Designing an antibody against molybdopterin-guanine dinucleotide biosynthesis protein A

The target is bacterial molybdopterin-guanine dinucleotide biosynthesis protein A: MHRDVVQVTTVDGFKLHLRFQDGAEGEVDCSSLLSFKGVFAPLKDPAEFAKVRVNPELGTICWPNGADICPDVLYSRVTGAPLPGTH

The starting antibody Fv, numbered sequentially along each chain: VH: EVQLVQSGAEVKKPGASVKVSCKASGYTFTTSVTHWVRQAPGQGLEWIGGIIIRYDRTKYRQKFQGRVTMTADTSTSTVYMELSSLRSEDTAVYYCARAERYFSSGRWILIIDVWGQGTLVTVSS VL: DVQVTQSPSSLSASVGDRVTITCRSSQSIDDSDGYSSLSWYLHKPGKAPQLLIYEISNRASGVPDRFSGSGSGTDFTLTISSLQPEDFATYYCMQRDRRTYTFGQGTKVEIK

A model of the two together, with the target as the first chain:
Amino acid sequence: MHRDVVQVTTVDGFKLHLRFQDGAEGEVDCSSLLSFKGVFAPLKDPAEFAKVRVNPELGTICWPNGADICPDVLYSRVTGAPLPGTH
Amino acid sequence: EVQLVQSGAEVKKPGASVKVSCKASGYTFTTSVTHWVRQAPGQGLEWIGGIIIRYDRTKYRQKFQGRVTMTADTSTSTVYMELSSLRSEDTAVYYCARAERYFSSGRWILIIDVWGQGTLVTVSS
Amino acid sequence: DVQVTQSPSSLSASVGDRVTITCRSSQSIDDSDGYSSLSWYLHKPGKAPQLLIYEISNRASGVPDRFSGSGSGTDFTLTISSLQPEDFATYYCMQRDRRTYTFGQGTKVEIK
């Protein structure tokens, strides 16, 4: 089952407000979700973190350097729904 | 050099299935999206669906939902499209294509820019 | 589901003519947020489709400047300012709505 992110806005710190195609919405704290290593390392700079946008082809949030987060993980964090399958 | 190389032509009977392969090279396969498009004789181009390879997430045109399955094998950089319950109107050339994305002016620009050579699937009694 | 209608379905023109092909979407396209877009493709028999125009008006790499795209809302055009012999092909608009893609029915351009 696939749940697309359709809107993202930055909130204080490393928090994002997300809206999904099915109408679910809420906040995710990326500081608890990400280790900020590899492709995520530049995002420790709040100015770079704030450049997040929805990539509509991926159905999730993506940063200009190509970092993205699985939309099923984001949906689970926002709604409490279990992840589909084993991942 | 970015390339998509598809499997060879297939002849099938109605009710059978066909599985077309699309082998990618020259780009990072796992972070890409692959689409499938067909053209029946005398008809226009028709999008079938696409697969986000890293997340194994698919989206299909409604008319193909339930008959089409797209999968990827990251070890061989190959995408597969399987179409079941074939009918004569499924006779077409099937193309795989890579979606490329660019970040510019604060948004993602999405382009389908590299195509495979096409695979003719003929469904006949 | 988005529906995309092209016109005309075919046309004949002479080398040097200005050719205009139109594309109408059942859904308004606002490309400012990147959620939807419109593209134009060229397709010749025995060849894979070739991207001409993306995001309504941007020429793809290597596409001659005689090709231009325009439009907004639901109505879009591809213009060939001076038709050349190599422009014999079928042209398609394609509308993207998030992850879903819809081609128009195609316009066959024949050179007289």

All structures and effects of sequence changes here are computed predictions, not measurements.

1. The first mutant has aspartate in place of VH Gly106, whose backbone hydrogen-bonds to target Arg53. In summary, the prediction is a neutral change, and it is not kept. Aspartate preserves the bond and adds a salt bridge to Arg53, whose benefit may be offset by the cost of shedding water.

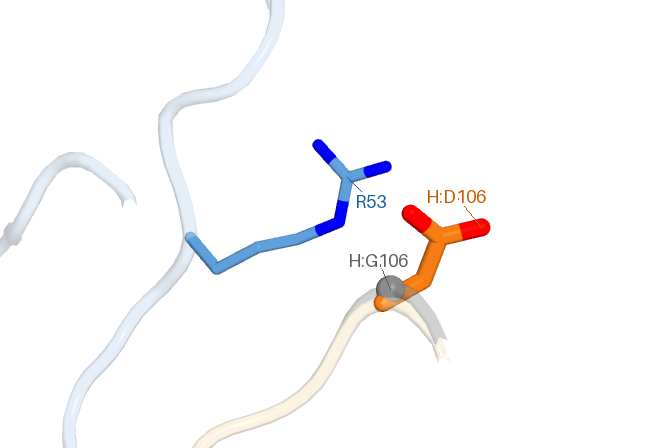
Aspartate in place of VH Gly106 beside target Arg53, with the old residue gray, the new orange and the target blue. In every panel, a dashed line is a polar contact in that particular model; only those that persist from model to model count as bonds in the text.

2. Next comes leucine in place of VL Tyr35, which hydrogen-bonds to the target's Val6 backbone and rests against Val54 and Pro56. As long as it is included, the binder is expected to track the starting design closely, so tyrosine stays. Leucine retains only Pro56, while VL Arg98 reaches target Gln21, suggesting that the hydrogen bond is dispensable.

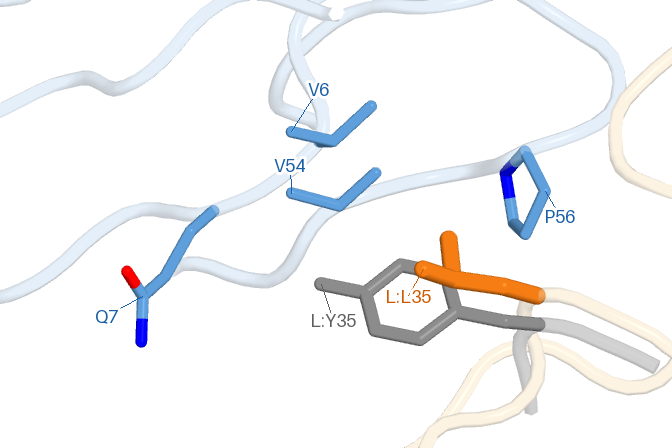
Leucine in place of VL Tyr35, with target Val6, Val54 and Pro56.

3. This mutant has histidine in place of VH Ala99, which grazes target Glu57, and leucine in place of VH Arg101, which grazes target Asn55 and Leu58. It is one to drop, with worse predicted binding. Histidine hydrogen-bonds to Glu57 and leucine meets Glu57 and Leu58, but VL Arg98 leaves target Val6. Crowding around Glu57 may outweigh the gains.

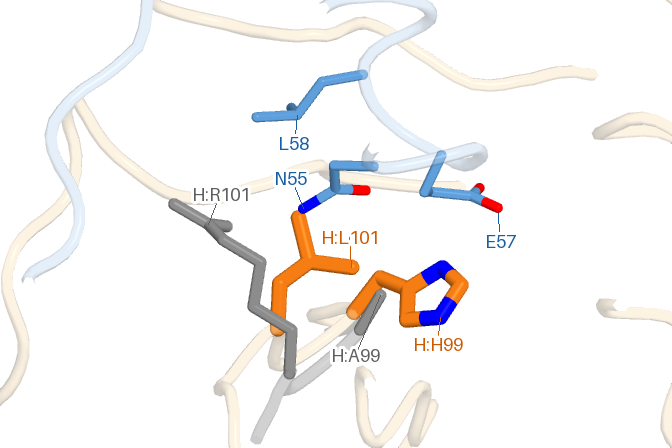
Histidine and leucine in place of VH Ala99 and Arg101, with target Asn55, Glu57 and Leu58.

4. Consider lysine in place of VH Arg54, which salt-bridges to target Asp68, and arginine in place of VL Tyr101, which hydrogen-bonds to target Glu57. If changed this way, the binder is predicted to bind more strongly, and both changes carry forward. Lysine keeps the Asp68 bridge and arginine forms one with Glu57. Positive charges plausibly suit these acidic loop residues, but neither change can be credited alone.

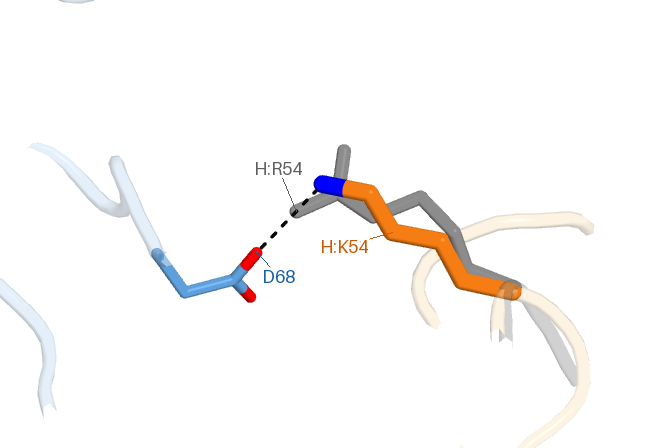
Lysine in place of VH Arg54, with target Asp68.

5. In VL, asparagine goes in place of Arg96 and methionine in place of both Arg98 and Arg101. On the target, the first arginine brushes Pro56 and Glu57, the second lies against Val6 and Pro56, and the third salt-bridges to Glu57. Predicted recognition is far poorer than in the best design so far. Of the new residues, only VL Met98 holds steady contact, and VH His35 and Gly106 lose their hydrogen bonds. Removing so much positive charge near Glu57 probably hurts, although VH Arg101 now pairs with it.

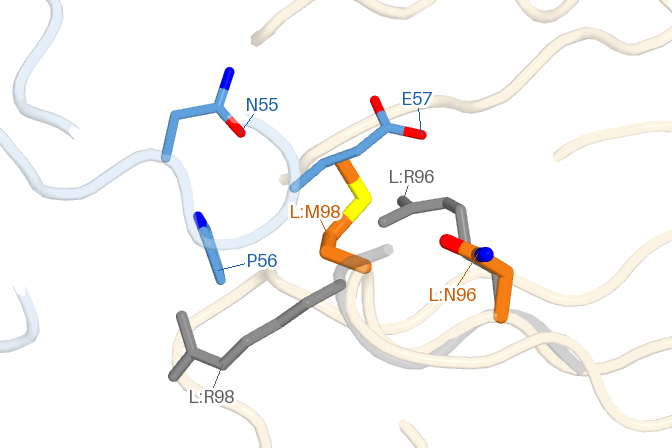
Asparagine and methionine in place of VL Arg96 and Arg98 near target Asn55, Pro56 and Glu57, with the old binder overlaid on the new pose.

6. Take glutamate in place of VH Val33, which leans on target Glu57, and tyrosine in place of VH His35, which hydrogen-bonds to it. The prediction amounts to a large setback. The complex cannot be modelled reliably, so the new contacts are unknown. Repulsion between glutamates and crowding by tyrosine are both possible.

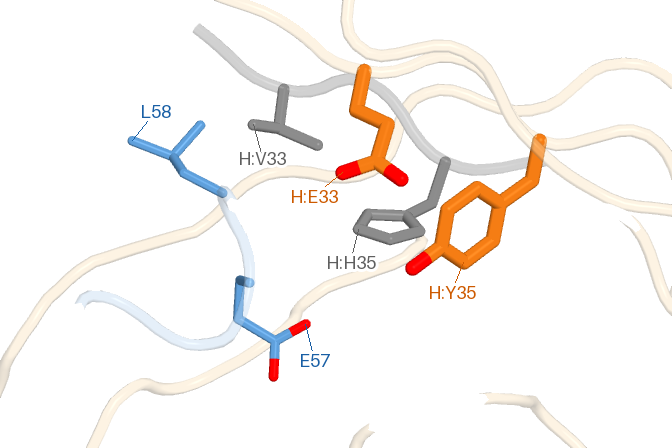
Glutamate and tyrosine in place of VH Val33 and His35, with target Glu57 and Leu58.

7. This mutant has asparagine in place of VH Leu110, which sits against target Pro56 and Glu57. With asparagine included, the binder is expected to outbind the best design so far by a wide margin, and the change is kept. Asparagine still touches Glu57 and hydrogen-bonds to target Asn55, while other VH residues gain contact with target Leu58, Pro64 and Ile69. An amide probably matches this polar spot better than a hydrocarbon does.

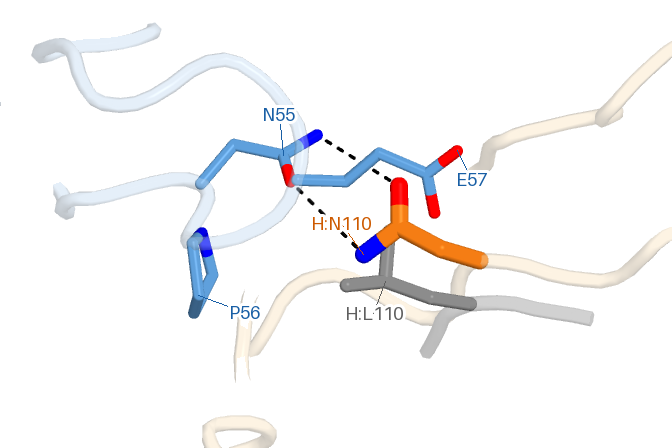
Asparagine in place of VH Leu110, with target Asn55, Pro56 and Glu57.

8. Now arginine goes in place of VH Ala99, which grazes target Glu57, and leucine in place of VH Asn110, which contacts target Asn55 and Glu57. This mutant is discarded, as it is predicted to bind far worse. Arginine salt-bridges to Glu57, but the Asn55 hydrogen bond disappears. Undoing the previous gain could explain the loss, leaving arginine's own effect uncertain.

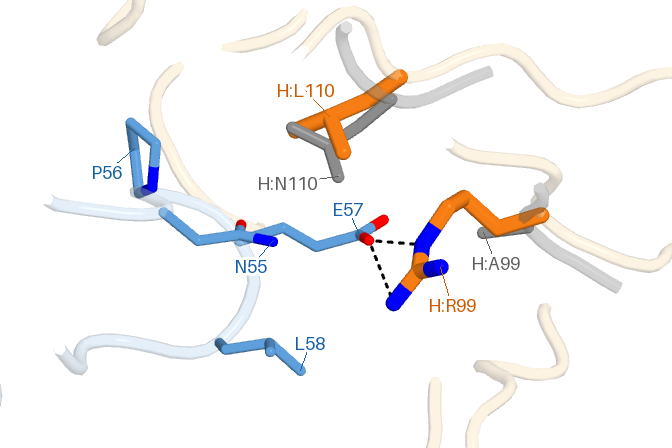
Arginine and leucine in place of VH Ala99 and Asn110, with target Asn55 and Glu57.

9. VH receives leucine in place of Val33, methionine in place of Tyr55 and serine in place of Asn110. On the target, valine touches Glu57, tyrosine lies along Asp68 to Pro71 with hydrogen bonds, and asparagine bonds to Asn55. So changed, the binder is predicted to bind far less strongly. Leucine adds contact with target Leu58, methionine lacks tyrosine's hydrogen bonds, and serine bonds to Glu57 instead of Asn55, while VH His35 loses its Glu57 bond. The disturbed polar network may be responsible.

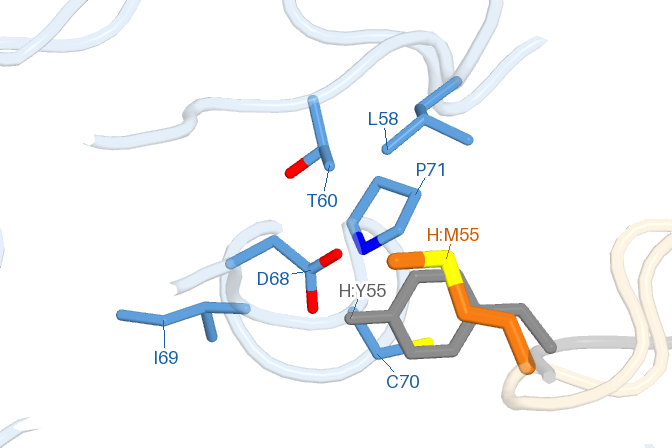
Methionine in place of VH Tyr55, with target Asp68, Cys70 and Pro71.

10. Here phenylalanine stands in place of VH Trp108, which covers target Asn55, Cys62 and Pro64, and asparagine in place of VL Asp33, which has no lasting contact. Predicted recognition about equals that of the best design so far, and neither is kept. Phenylalanine meets target Arg53, Asn55, Cys62 and Trp63, while asparagine stays unengaged. A smaller aromatic ring apparently serves this patch too.

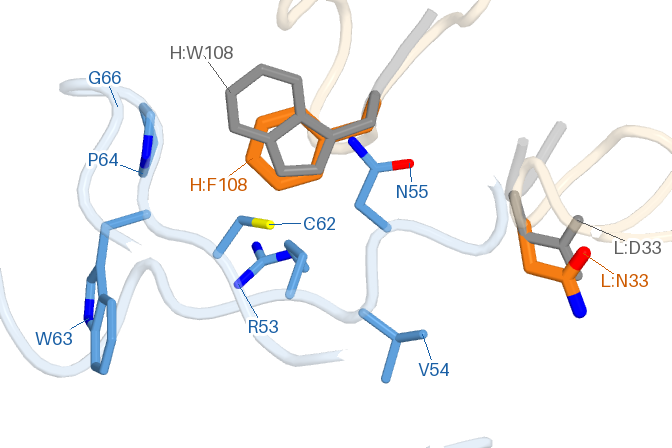
Phenylalanine in place of VH Trp108 and asparagine in place of VL Asp33, with target Arg53, Asn55, Cys62 and Trp63.

11. Next are tyrosine in place of VH His35, which hydrogen-bonds to target Glu57, and tryptophan in place of VH Gly106, whose backbone bonds to target Arg53. The computed verdict is a large setback. Tyrosine still bonds to Glu57, but tryptophan loses the Arg53 bond and rests on target Lys51. VH Phe103 also leaves Arg53. Added bulk at either site may displace the loops.

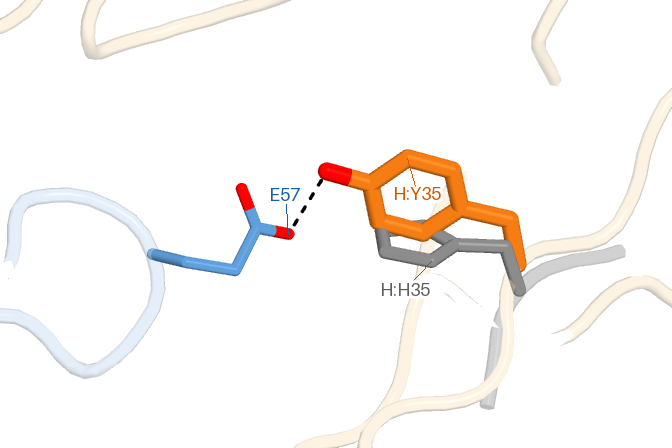
Tyrosine in place of VH His35, with target Glu57.

12. This mutant has arginine in place of VH Lys54, the partner of target Asp68, and asparagine in place of VL Arg96, which brushes target Pro56 and Glu57. As long as both are present, it is expected to underperform the best design so far. The Asp68 bridge survives, but asparagine makes no stable contact and VL Arg99 loses target Asp4 and Glu57. That indirect loss may matter, despite new salt bridges elsewhere.

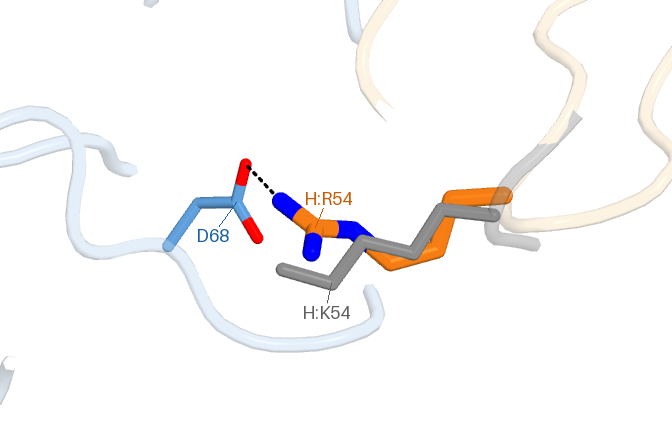
Arginine in place of VH Lys54, with target Asp68.

13. Consider phenylalanine in place of VH Tyr55, which hydrogen-bonds to target Asp68 and the Cys70 backbone, and serine in place of VH Gly106, the partner of target Arg53. The mutant brings no clear predicted gain or loss and is set aside. Phenylalanine lies against target Thr60 and Asp68 to Pro71, and serine keeps the backbone bond. Tyrosine's ring seems to matter more than its hydroxyl.

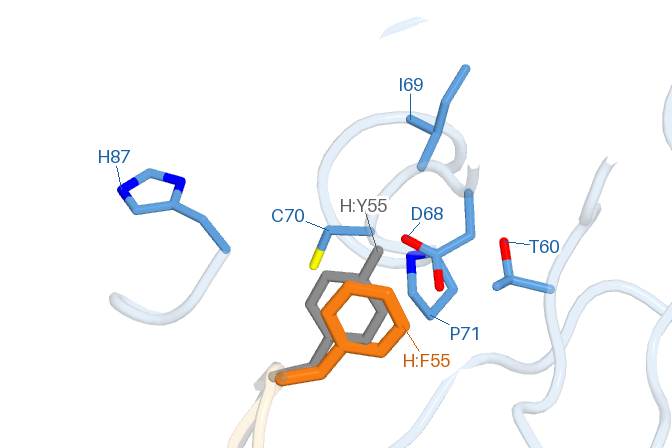
Phenylalanine in place of VH Tyr55, with target Thr60 and Asp68 to Pro71.

14. Now serine goes in place of VH Thr30, which lacks steady contact, methionine in place of VH Arg101, which touches target Leu58, and leucine in place of VL Arg98, which touches target Val6 and Pro56. With these changes, the binder is predicted to bind more strongly, and all three carry forward. Serine remains unengaged and leucine only skims the target, while methionine meets target Glu57 and Leu58 and VH Ala99 settles against Glu57. A flexible nonpolar side chain may suit Leu58, though its contribution is not isolated.

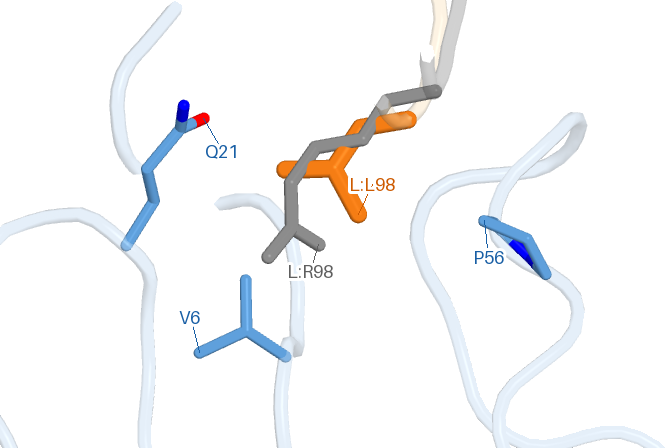
Leucine in place of VL Arg98, with target Val6, Gln21 and Pro56.

15. Take methionine in place of VH Trp108, which covers target Asn55, Cys62 and Pro64 and now hydrogen-bonds to the Cys62 backbone. Modelled recognition is poorer than in the best design so far. Methionine loses Pro64 and the backbone bond, and VH Asn110 loses its bond to Asn55. A broad ring probably both fills this patch and steadies its neighbours.

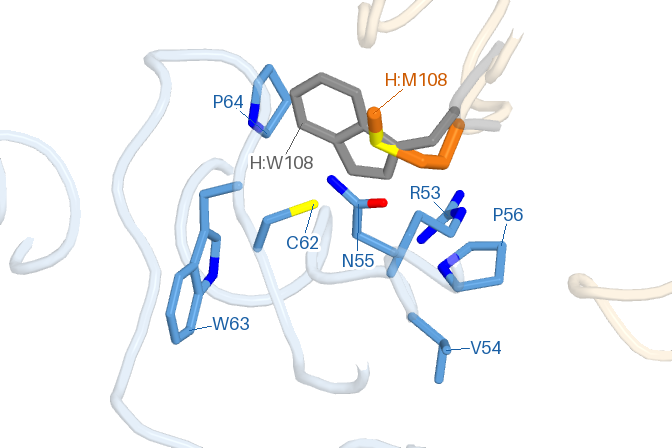
Methionine in place of VH Trp108, with target Asn55, Cys62 and Pro64.

16. This mutant has glycine in place of VL Leu98, which skims target Val6, Gln21, Pro56 and Glu57, and tyrosine in place of VL Arg101, which salt-bridges to Glu57. In sum, the predicted effect is neutral, and neither is kept. Tyrosine hydrogen-bonds to Glu57 and rests against it, glycine hardly touches the target, and VL Tyr35 loses its bond to target Val6 and its contact with Val54. Here a hydrogen bond with packing apparently can replace the salt bridge.

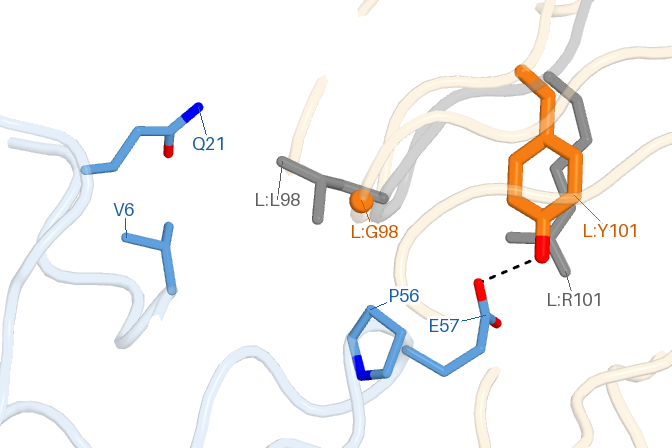
Glycine and tyrosine in place of VL Leu98 and Arg101, with target Val6, Gln21, Pro56 and Glu57.

The best design overall is mutant 14, carrying VH Ser30, Lys54, Met101 and Asn110 with VL Leu98 and Arg101. Its interface is modelled with confidence, and it is predicted to bind far better than the starting design.

Its sequence: VH: EVQLVQSGAEVKKPGASVKVSCKASGYTFSTSVTHWVRQAPGQGLEWIGGIIIKYDRTKYRQKFQGRVTMTADTSTSTVYMELSSLRSEDTAVYYCARAEMYFSSGRWINIIDVWGQGTLVTVSS VL: DVQVTQSPSSLSASVGDRVTITCRSSQSIDDSDGYSSLSWYLHKPGKAPQLLIYEISNRASGVPDRFSGSGSGTDFTLTISSLQPEDFATYYCMQRDLRTRTFGQGTKVEIK

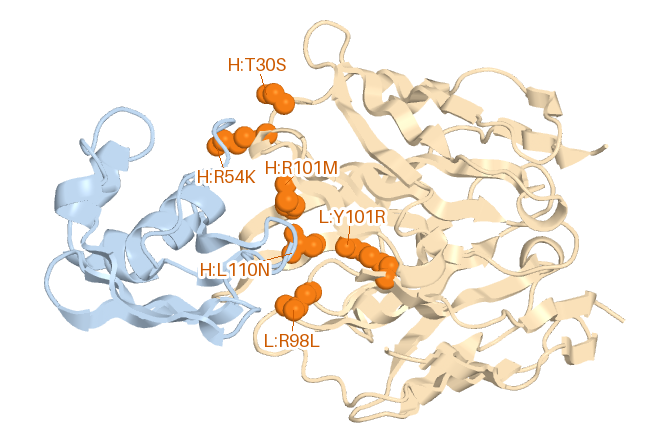
The final complex, with the target pale blue, the binder pale orange and side chains that differ from the start as orange spheres.

The predictions favor a binder built around the target's stretch from Asn55 to Leu58. The clearest preference is asparagine at VH 110, bonding to Asn55. Target Glu57 is held by compact VH Val33 and Ala99, by VH His35, and by a hydrogen-bond donor, arginine or tyrosine, at VL 101. Nonpolar VH Ile52 and Met101 meet target Leu58.

Around this centre, the predictions favor aromatic rings at VH 108, against target Cys62, and at VH 55, along target Asp68 to Pro71. Positive side chains match the target's acids: VH Lys54 pairs with Asp68, VH Arg57 with Asp4 and Asp72, and VL Arg99 with Asp4.

The predictions disfavor leucine at VH 110 and methionine at VH 108. Less certainly, since the changes come in combinations, they also disfavor larger residues at VH 33, 35 and 99, tryptophan at VH 106, and removing VL Arg96, especially along with its neighbouring arginines. An extra salt bridge does not by itself ensure stronger predicted binding.